# Fitting a helical minibinder to a DUF86 protein

A leucine lying among charged side chains was the most distinctive residue of the binding site on the target, a DUF86 domain-containing protein from Cyanobacteriota. A minibinder of 92 residues covered it with its third helix. All structures and binding outcomes described here were predicted by computer, and none was measured.

Target sequence: MTEVDPNIVLRKLDFLDDYLNRLEPLCAISLTDYLADSNTQLMVERLLQLSFQVAIDVNRYLLKTVNLPQPEKNFDTFEEMSRCGILTPELAKILAPSGSLRNRLVHMYDEIDPVKIHECIQLALQEYPKYQRQILQYLDTLEDDRG

Starting binder sequence: HEPTAEEHLAGIQRQIAIKEAMYADGERYLSEADKREFHSVMADVKRRYDHIKNNIKDPAVKRYQAYKTLLQAKAFLGELSALLRRLKAAAQ

In silico complex, binder last:
Amino acid sequence: MTEVDPNIVLRKLDFLDDYLNRLEPLCAISLTDYLADSNTQLMVERLLQLSFQVAIDVNRYLLKTVNLPQPEKNFDTFEEMSRCGILTPELAKILAPSGSLRNRLVHMYDEIDPVKIHECIQLALQEYPKYQRQILQYLDTLEDDRG
Amino acid sequence: HEPTAEEHLAGIQRQIAIKEAMYADGERYLSEADKREFHSVMADVKRRYDHIKNNIKDPAVKRYQAYKTLLQAKAFLGELSALLRRLKAAAQ
Repeated sequence: MTEVDPNIVLRKLDFLDDYLNRLEPLCAISLTDYLADSNTQLMVERLLQLSFQVAIDVNRYLLKTVNLPQPEKNFDTFEEMSRCGILTPELAKILAPSGSLRNRLVHMYDEIDPVKIHECIQLALQEYPKYQRQILQYLDTLEDDRG
Repeated sequence: HEPTAEEHLAGIQRQIAIKEAMYADGERYLSEADKREFHSVMADVKRRYDHIKNNIKDPAVKRYQAYKTLLQAKAFLGELSALLRRLKAAAQ
């Protein structure tokens, strides 16, 4: 088993915190105003993409450290995180679609549905702090085992 | 750029102020249990903040431990914001 370097994970979680804090004021924008404001759409799309990417990168890093297979699809990494006990099944199921959405944001930008993206702001702000807490709890279990 | 402990502390202080303002704006819609949860979690956040602030120059305080402590506080602040948004929306 490869040892976890917690600083790698902590740095990524700090980036995620920054992205979520930047998203927070955008959550109050109505769908009507959001659809009329292309600058806001770009900001939200980028912040969500970055937030999803952080979680995917943390998932893949931690799965590698426990010698579990790296699923090809980002969607599937959340289920694997649940199977190894790092994420609860409930949270993993809620977050798994963000892996697919991250791919669309990066690769299929001309097929992005802004109504769906607007809906994701509140979901991300609601669920990604729970992800941070569960990852930090996992890191605590590793430190307790070491002394 | 890697943030310093001082930068993390400043960020947490700003987020505390934001969450307290959200609480003041929405507290009339919260149950007594939700008010107790907000205060309990916020007290934990402030305890972590104060611990690092008061010991930031102590060479025995490792940068890693301070960093983890501050990130735990940040995650709790995010959960409080989500709680307040859900409860405020449900009350309207």

That leucine, target Leu10, lay against binder Tyr64, Tyr67, Lys68 and Leu71. The same binder helix continued past target Arg133 toward Glu24. Each mutant was made from the best design so far, called the baseline, and compared with it.

## The centre of the third helix

The first mutant combined Leu71Phe and Lys74Ile. Leu71 had nestled among target Leu10, Asp14 and Leu136, while Lys74 formed a salt bridge with Asp14 and touched Asp17. The prediction was that this mutant might well bind far less tightly than the baseline. It could not be placed reliably on the target, so crowding by the ring and loss of the charge pair were only possible explanations.

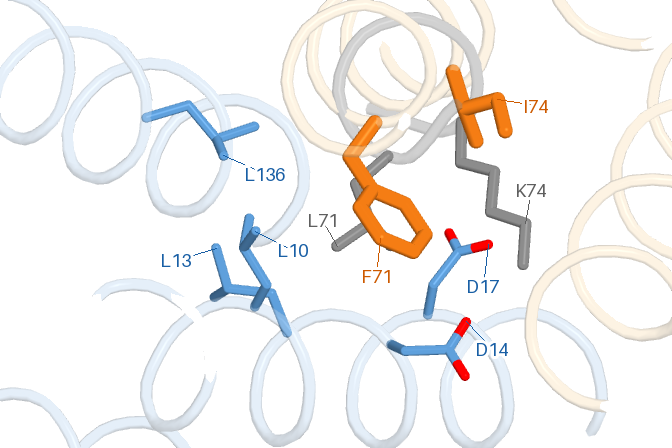
Leu71Phe and Lys74Ile near target Leu10, Asp14 and Leu136, with old side chains in gray, new ones in orange and target residues in blue. Each close-up shows one of several predicted models, with close polar atoms joined by dashes; a bond that most other predictions lack is treated as absent in the text.

Leu71Tyr and Lys74Arg replaced the same packing leucine and bridging lysine. With these changes, the binder was expected to bind far worse, and again no dependable arrangement emerged. Since arginine preserved the positive charge, suspicion fell on the aromatic ring at position 71, although neither mutant isolated it.

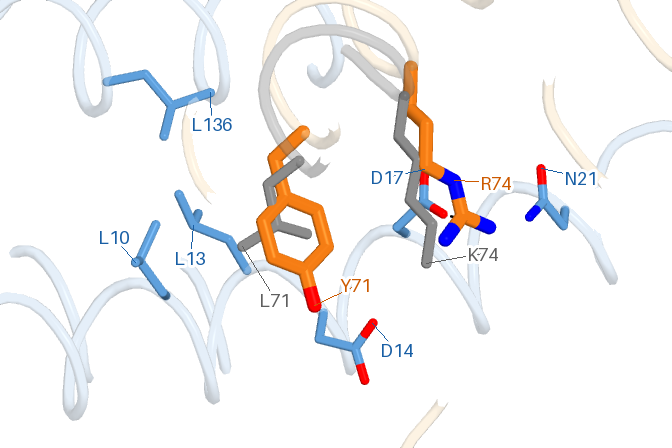
Leu71Tyr and Lys74Arg beside target Leu10, Asp14, Asp17 and Leu136.

## Along the target helix bearing Arg133 and Asp140

Ala75Ser, Glu79Ser and Arg86Asp came together. Ala75 had grazed target Pro129, Gln132, Arg133 and Leu136; Glu79 had lain against Pro129 and Lys130 and paired with Arg133; Arg86 had no lasting partner. The computed effect on binding was positive, and this mutant became the baseline. Ser75 met target Gln132 and made a backbone hydrogen bond with Arg133, Ser79 also bonded to Arg133, and Asp86 bonded to Gln122 and Gln126. Binder Arg48 gained a salt bridge to target Asp140, while binder Lys19 lost one to Glu24. The new polar contacts may have helped, but no single change could be credited.

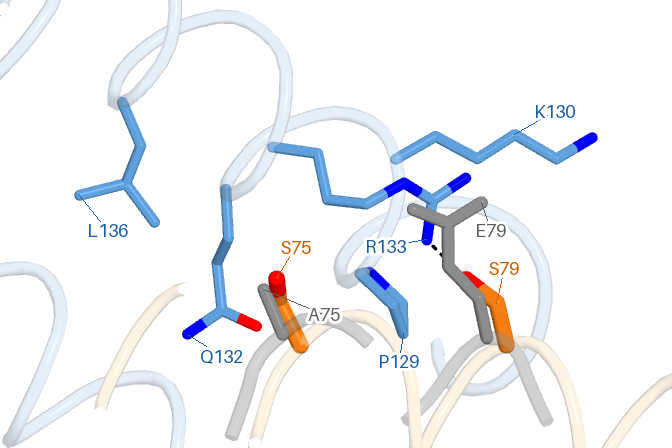
Ala75Ser and Glu79Ser facing target Pro129, Gln132 and Arg133.

Arg48Leu replaced the second-helix arginine that now paired with target Asp140. The modelled outcome was a large loss of binding. Leucine made no lasting contact, and the distant links from binder Arg85 to target Glu24 and from binder Asp86 to target Gln126 disappeared, despite some added packing in between. The arginine's salt bridge probably helped to seat the whole binder.

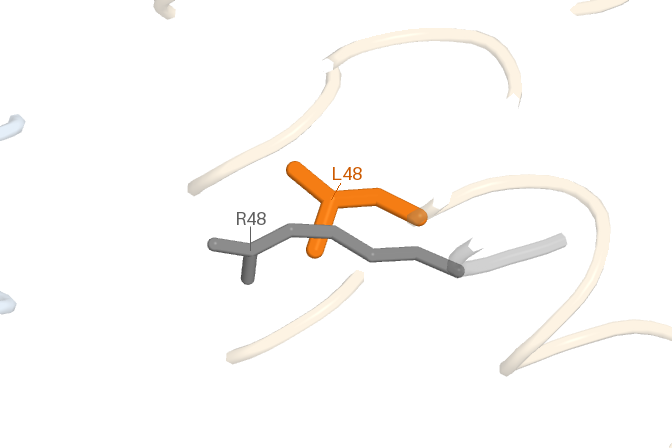
Arg48Leu, with the old binder laid onto the new pose and no target residue near enough to draw.

Ser75Ala restored alanine where serine had contacted target Gln132 and Arg133. Taken alone, this change was predicted to tighten binding, and it was carried forward. Ala75 rested against both residues, and binder Phe76 regained contact with Arg133. A methyl group apparently suited this spot, beside the hydrocarbon portions of long polar side chains, better than a hydroxyl did.

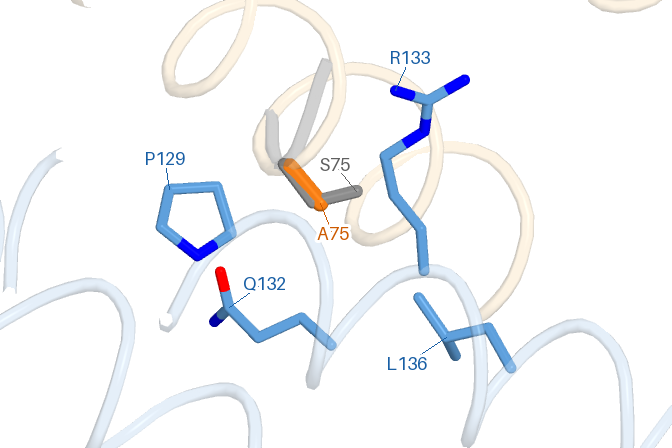
Ser75Ala among target Pro129, Gln132, Arg133 and Leu136.

The next mutant carried Gln65Asn, Lys68Arg and Ser79Asn. Gln65 had hydrogen-bonded to target Glu143, Lys68 had crossed Leu10 to pair with Asp140 and Glu143, and Ser79 had only brushed Pro129, Lys130 and Arg133. Once these changes were made, the binder was expected to bind far worse. No trustworthy complex was available to explain why, though a shorter amide and a bulkier cation might have matched the target's acids poorly.

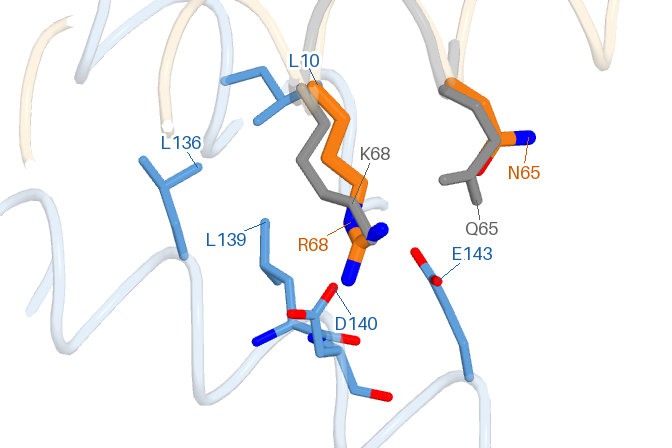
Lys68Arg and Gln65Asn near target Leu10, Asp140 and Glu143, with the mutant laid onto the earlier design's pose.

Gln72Leu and Ala75Thr altered a glutamine that touched target Leu136 and hydrogen-bonded to Asp140, and the alanine beside Gln132 and Arg133. Their predicted effect on binding was negative. Leu72 still met Leu136 but could not form the hydrogen bond, Thr75 retained only Gln132, and binder Leu71 parted from Leu136. Either the missing bond or the branched threonine could have loosened the fit.

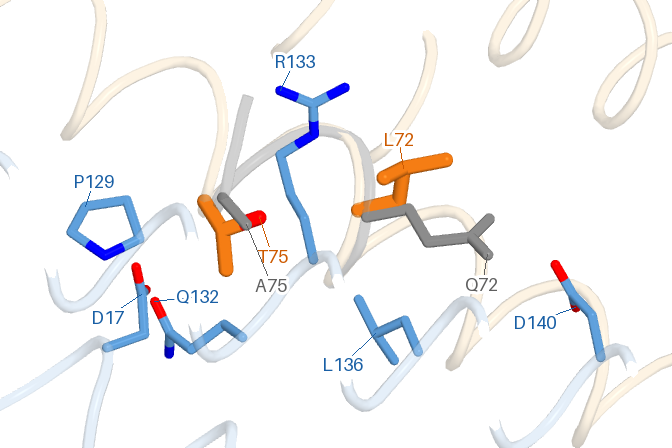
Ala75Thr and Gln72Leu opposite target Gln132, Arg133, Leu136 and Asp140.

## From end to end of the third helix

Leu71Met, Ser79Pro and Asp86Thr changed the leucine on target Leu10, Asp14 and Leu136, the serine near Pro129, and the aspartate bonded to Gln122 and Gln126. The computed outcome for engagement of the target was a loss. Met71 exchanged target Leu10 for Leu13, Pro79 leaned on Pro129, and Thr86 scarcely reached Gln122. Binder Gln72 also lost its hydrogen bond, and Ala82 its packing. Proline lacks a backbone amide hydrogen and may have distorted the helix, but its share was unknown.

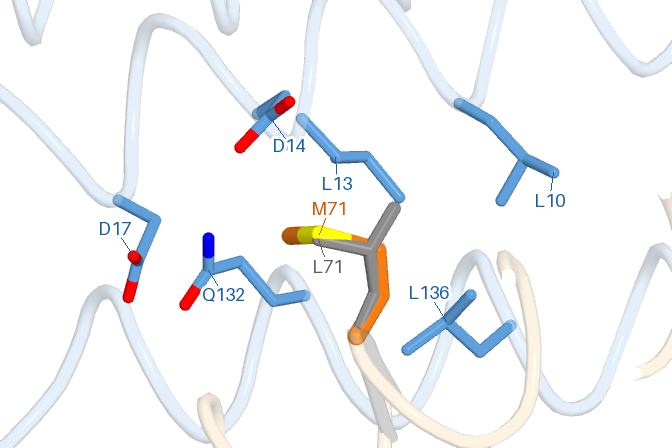
Leu71Met among target Leu10, Leu13, Asp14 and Leu136.

Tyr64Phe was paired with Lys68Arg. Tyr64 had covered target Pro6 and Leu10 and hydrogen-bonded to Glu143, while Lys68 bridged Asp140 and Glu143. By prediction, this mutant might well bind far less tightly than the baseline. Phe64 lay on target Pro6, Asn7 and Leu10, and Arg68 still touched Glu143 but formed a salt bridge only with Asp140. Binder Glu2 also lost its pairing with target Arg11. Both seemingly conservative changes removed a polar link to Glu143, a plausible cause of the decline.

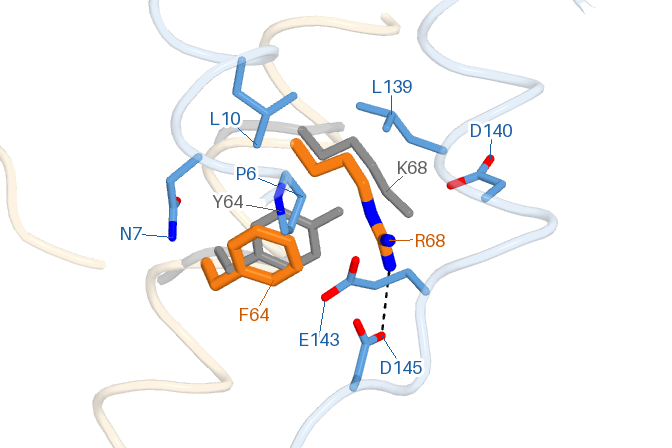
Tyr64Phe and Lys68Arg near target Pro6, Leu10, Asp140 and Glu143.

Ser79Val and Ala82Gly replaced the serine skimming target Pro129, Lys130 and Arg133 and the alanine resting on Gln126. With both in place, the binder was expected to bind about equally well, and the baseline was retained. Val79 settled against the residues serine had skimmed, whereas Gly82 lost contact and binder Ala75 left Arg133. The gains and losses may have cancelled, or each may have mattered little.

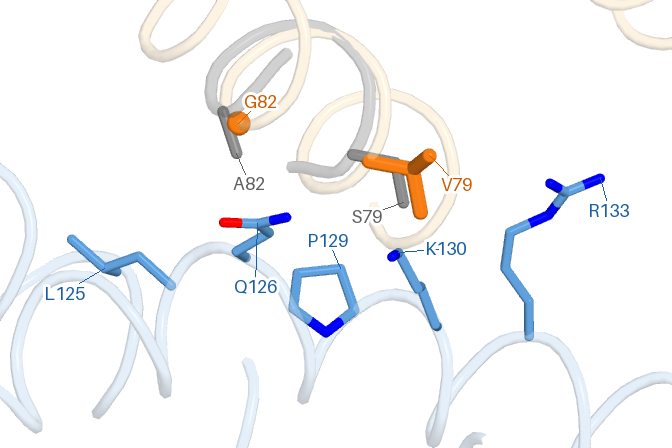
Ser79Val and Ala82Gly beside target Gln126, Pro129, Lys130 and Arg133.

Gln65Glu, Ser79Glu and Arg85Lys altered the hydrogen bond donor to target Glu143, the serine near Arg133, and the salt bridge partner of Glu24. The modelled effect on binding was strongly negative. Glu65 now lay near the like charge of target Asp17, Glu79 lay near Asp5 and bonded to Asn7, and Lys85 had no stable partner. Such different neighbours suggested that the binder had shifted, perhaps because added negative charge suited this acid-rich surface poorly.

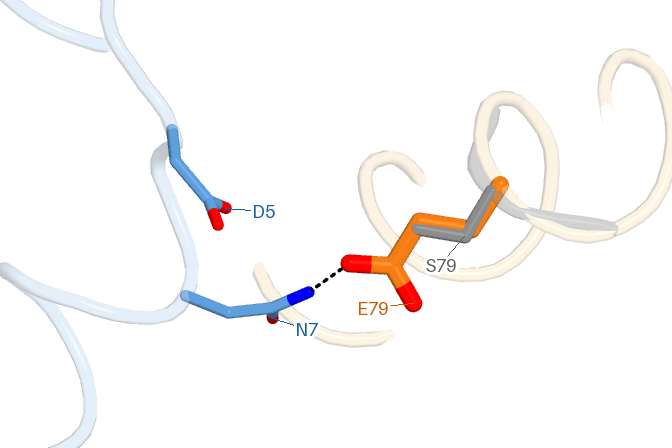
Ser79Glu near target Asp5 and Asn7, with the old binder laid onto the new pose.

Tyr64Thr, Ala75Asn and Ala82Glu replaced the ring over target Pro6, Leu10 and Glu143, the alanine at Gln132 and Arg133, and the alanine at Gln126. The predicted outcome was a large loss of binding. Thr64 reached only Pro6, Asn75 hydrogen-bonded to Gln132, Arg133 and the Pro129 backbone, and Glu82 stayed on Gln126. Binder Glu37, Arg48 and Gln65 lost their polar links. The new hydrogen bonds apparently could not make up for these losses and the missing ring.

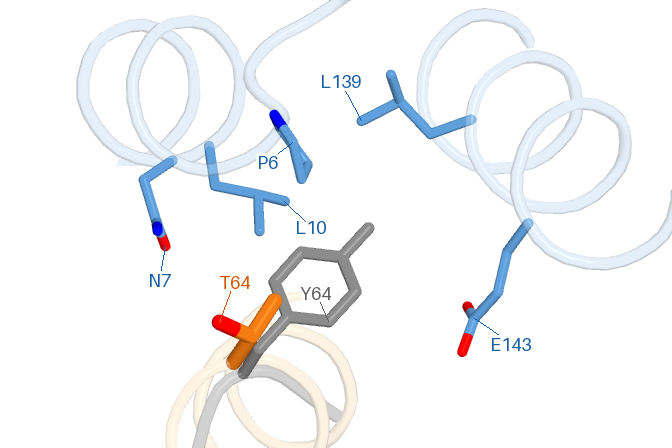
Tyr64Thr facing target Pro6, Leu10 and Glu143.

Ala75Leu and Arg85Ser enlarged the side chain beside target Gln132 and Arg133 and shortened the one paired with Glu24. The calculation indicated that this mutant might well bind much less tightly. Leu75 touched target Asp17 and Gln132, Ser85 found no partner, and binder Leu71 and Gln72 lost their respective links to Leu136 and Asp140. Leucine may have acted as a wedge while serine released the end of the helix.

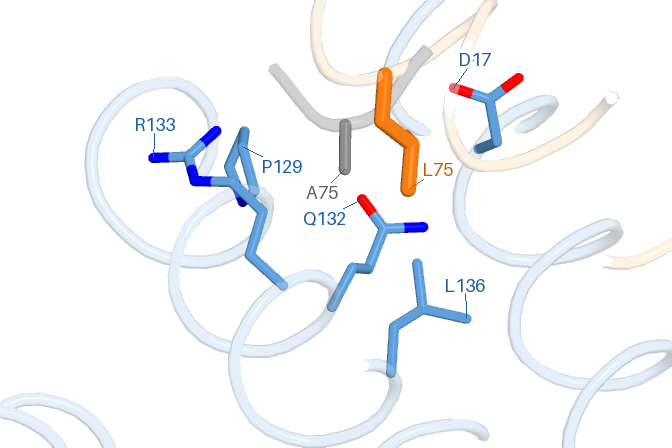
Ala75Leu among target Asp17, Gln132, Arg133 and Leu136.

Leu71Phe and Ala75Trp placed rings where leucine had met target Leu10, Asp14 and Leu136, and alanine had met Gln132 and Arg133. With these changes, far worse binding was predicted. The binder adopted another pose, with Phe71 against target Pro6, Leu10, Leu139 and Asp140, and Trp75 against Pro6 and Arg146. The original arrangement probably lacked room for so much bulk.

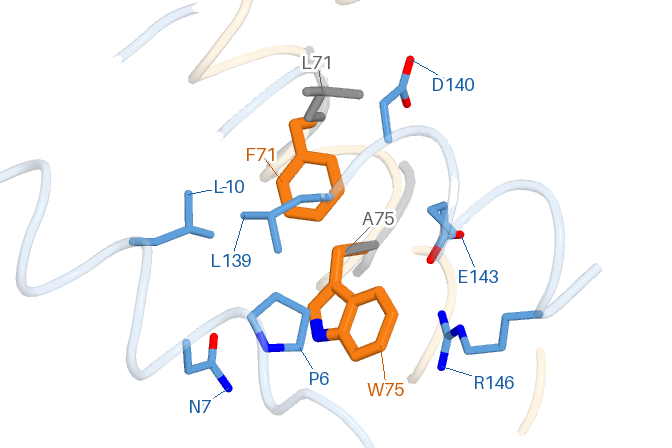
Leu71Phe and Ala75Trp near target Pro6, Leu10, Leu139 and Arg146, with the old binder laid onto the new pose.

## The flanking helices and the edges of the site

Glu37Tyr changed a second-helix residue that formed a salt bridge with target Arg133. Its computed effect on binding was negative. Tyrosine made only glancing contact with the arginine, and binder Glu2 lost its bridge to target Arg11. A neutral ring seemed a poor substitute for a complementary charge.

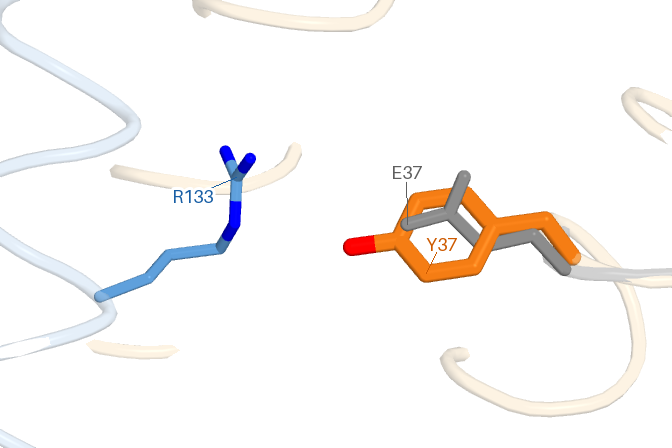
Glu37Tyr beside target Arg133.

Tyr64Ile, Gln65Arg and Ser79Ile replaced the tyrosine and glutamine bonded to target Glu143, together with the serine near Arg133. The modelled outcome for engagement was a large loss. Ile64 merely grazed target Asn7, Ile79 grazed Arg133, and Arg65 held no contact despite a charge suited to Glu143. Binder Arg48 and Asp86 also lost their polar links. The result fitted a need for tyrosine at position 64, though that residue was never changed alone.

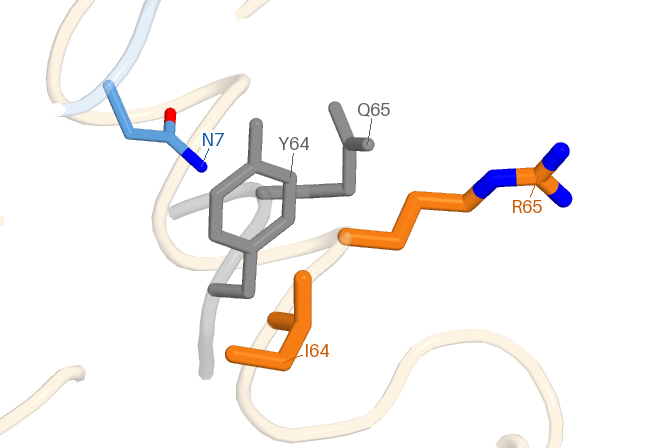
Tyr64Ile and Gln65Arg with target Asn7, the old binder laid onto the new pose.

Val41Phe enlarged a second-helix residue at the fringe of target Arg133. Taken alone, it was predicted to leave binding about as tight as before, and it was not adopted. Phe41 made no persistent contact with the target, suggesting that this position contributed little to the interface.

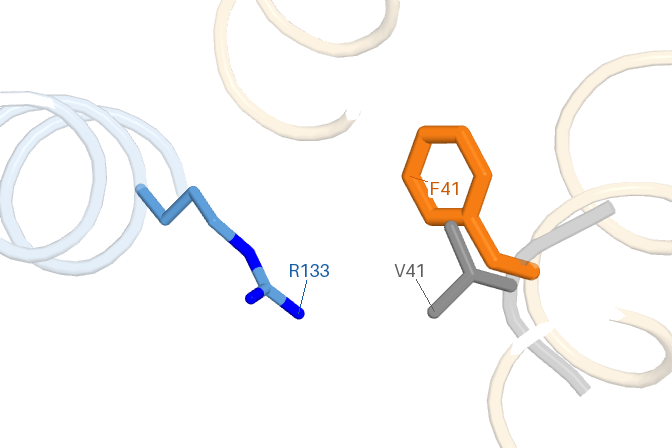
Val41Phe near target Arg133.

Lys19Leu and Asp86Arg changed a first-helix lysine that no longer held the target and the aspartate bonded to target Gln122 and Gln126. With both made, the binder was expected to bind better, and this mutant became the baseline. Leu19 had no regular target partner, and Arg86 only brushed Gln126, so the contacts did not explain the gain. Leucine and arginine both suit helices, and aspartate less so, which made a steadier fold one possibility.

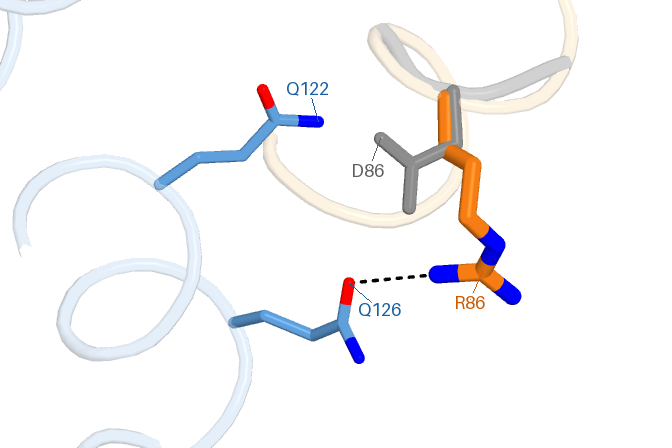
Asp86Arg beside target Gln122 and Gln126.

## The interface as a whole

That mutant was the best design overall, predicted to bind far better than the start, with a confidently modelled interface. Because positions 75 and 86 had reverted, it differed from the start only by Lys19Leu and Glu79Ser.

Final binder sequence: HEPTAEEHLAGIQRQIAILEAMYADGERYLSEADKREFHSVMADVKRRYDHIKNNIKDPAVKRYQAYKTLLQAKAFLGSLSALLRRLKAAAQ

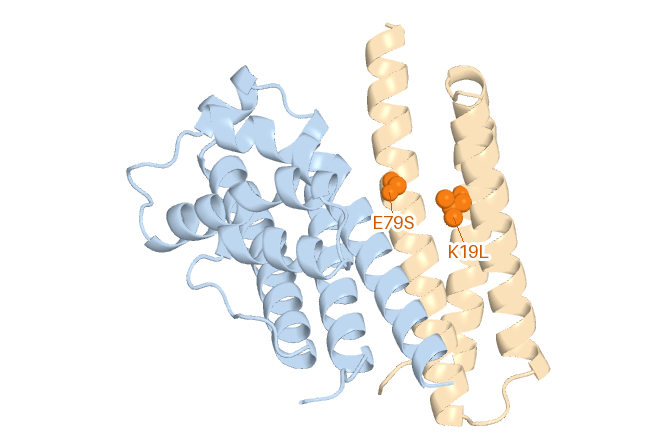
The whole final complex, with the target in pale blue, the binder in pale orange and the side chains that differ from the start as orange spheres.

The predictions favored a third helix that covered target Leu10 with Tyr64, Tyr67, Lys68 and Leu71, and placed a small Ala75 and an aromatic Phe76 against target Arg133. Around this core they favored matched charges: binder Arg48 with target Asp140, Lys68 with Asp140 and Glu143, Lys74 with Asp17, Arg85 with Glu24, and Glu37 with Arg133. Hydrogen bonds from binder Tyr64 and Gln65 to target Glu143 added to the pattern. Single changes supported Glu37, Arg48 and Ala75 directly, whereas the other preferences rested on combined changes or modelled contacts.

Binder position 41 tolerated a ring, and valine at 79 was tolerated together with glycine at 82. The predictions disfavored mutants that put an aromatic ring at 71, anything larger than alanine at 75 or a substitute for tyrosine at 64, as well as those that gave up the salt bridges made by positions 37, 48, 68 and 85.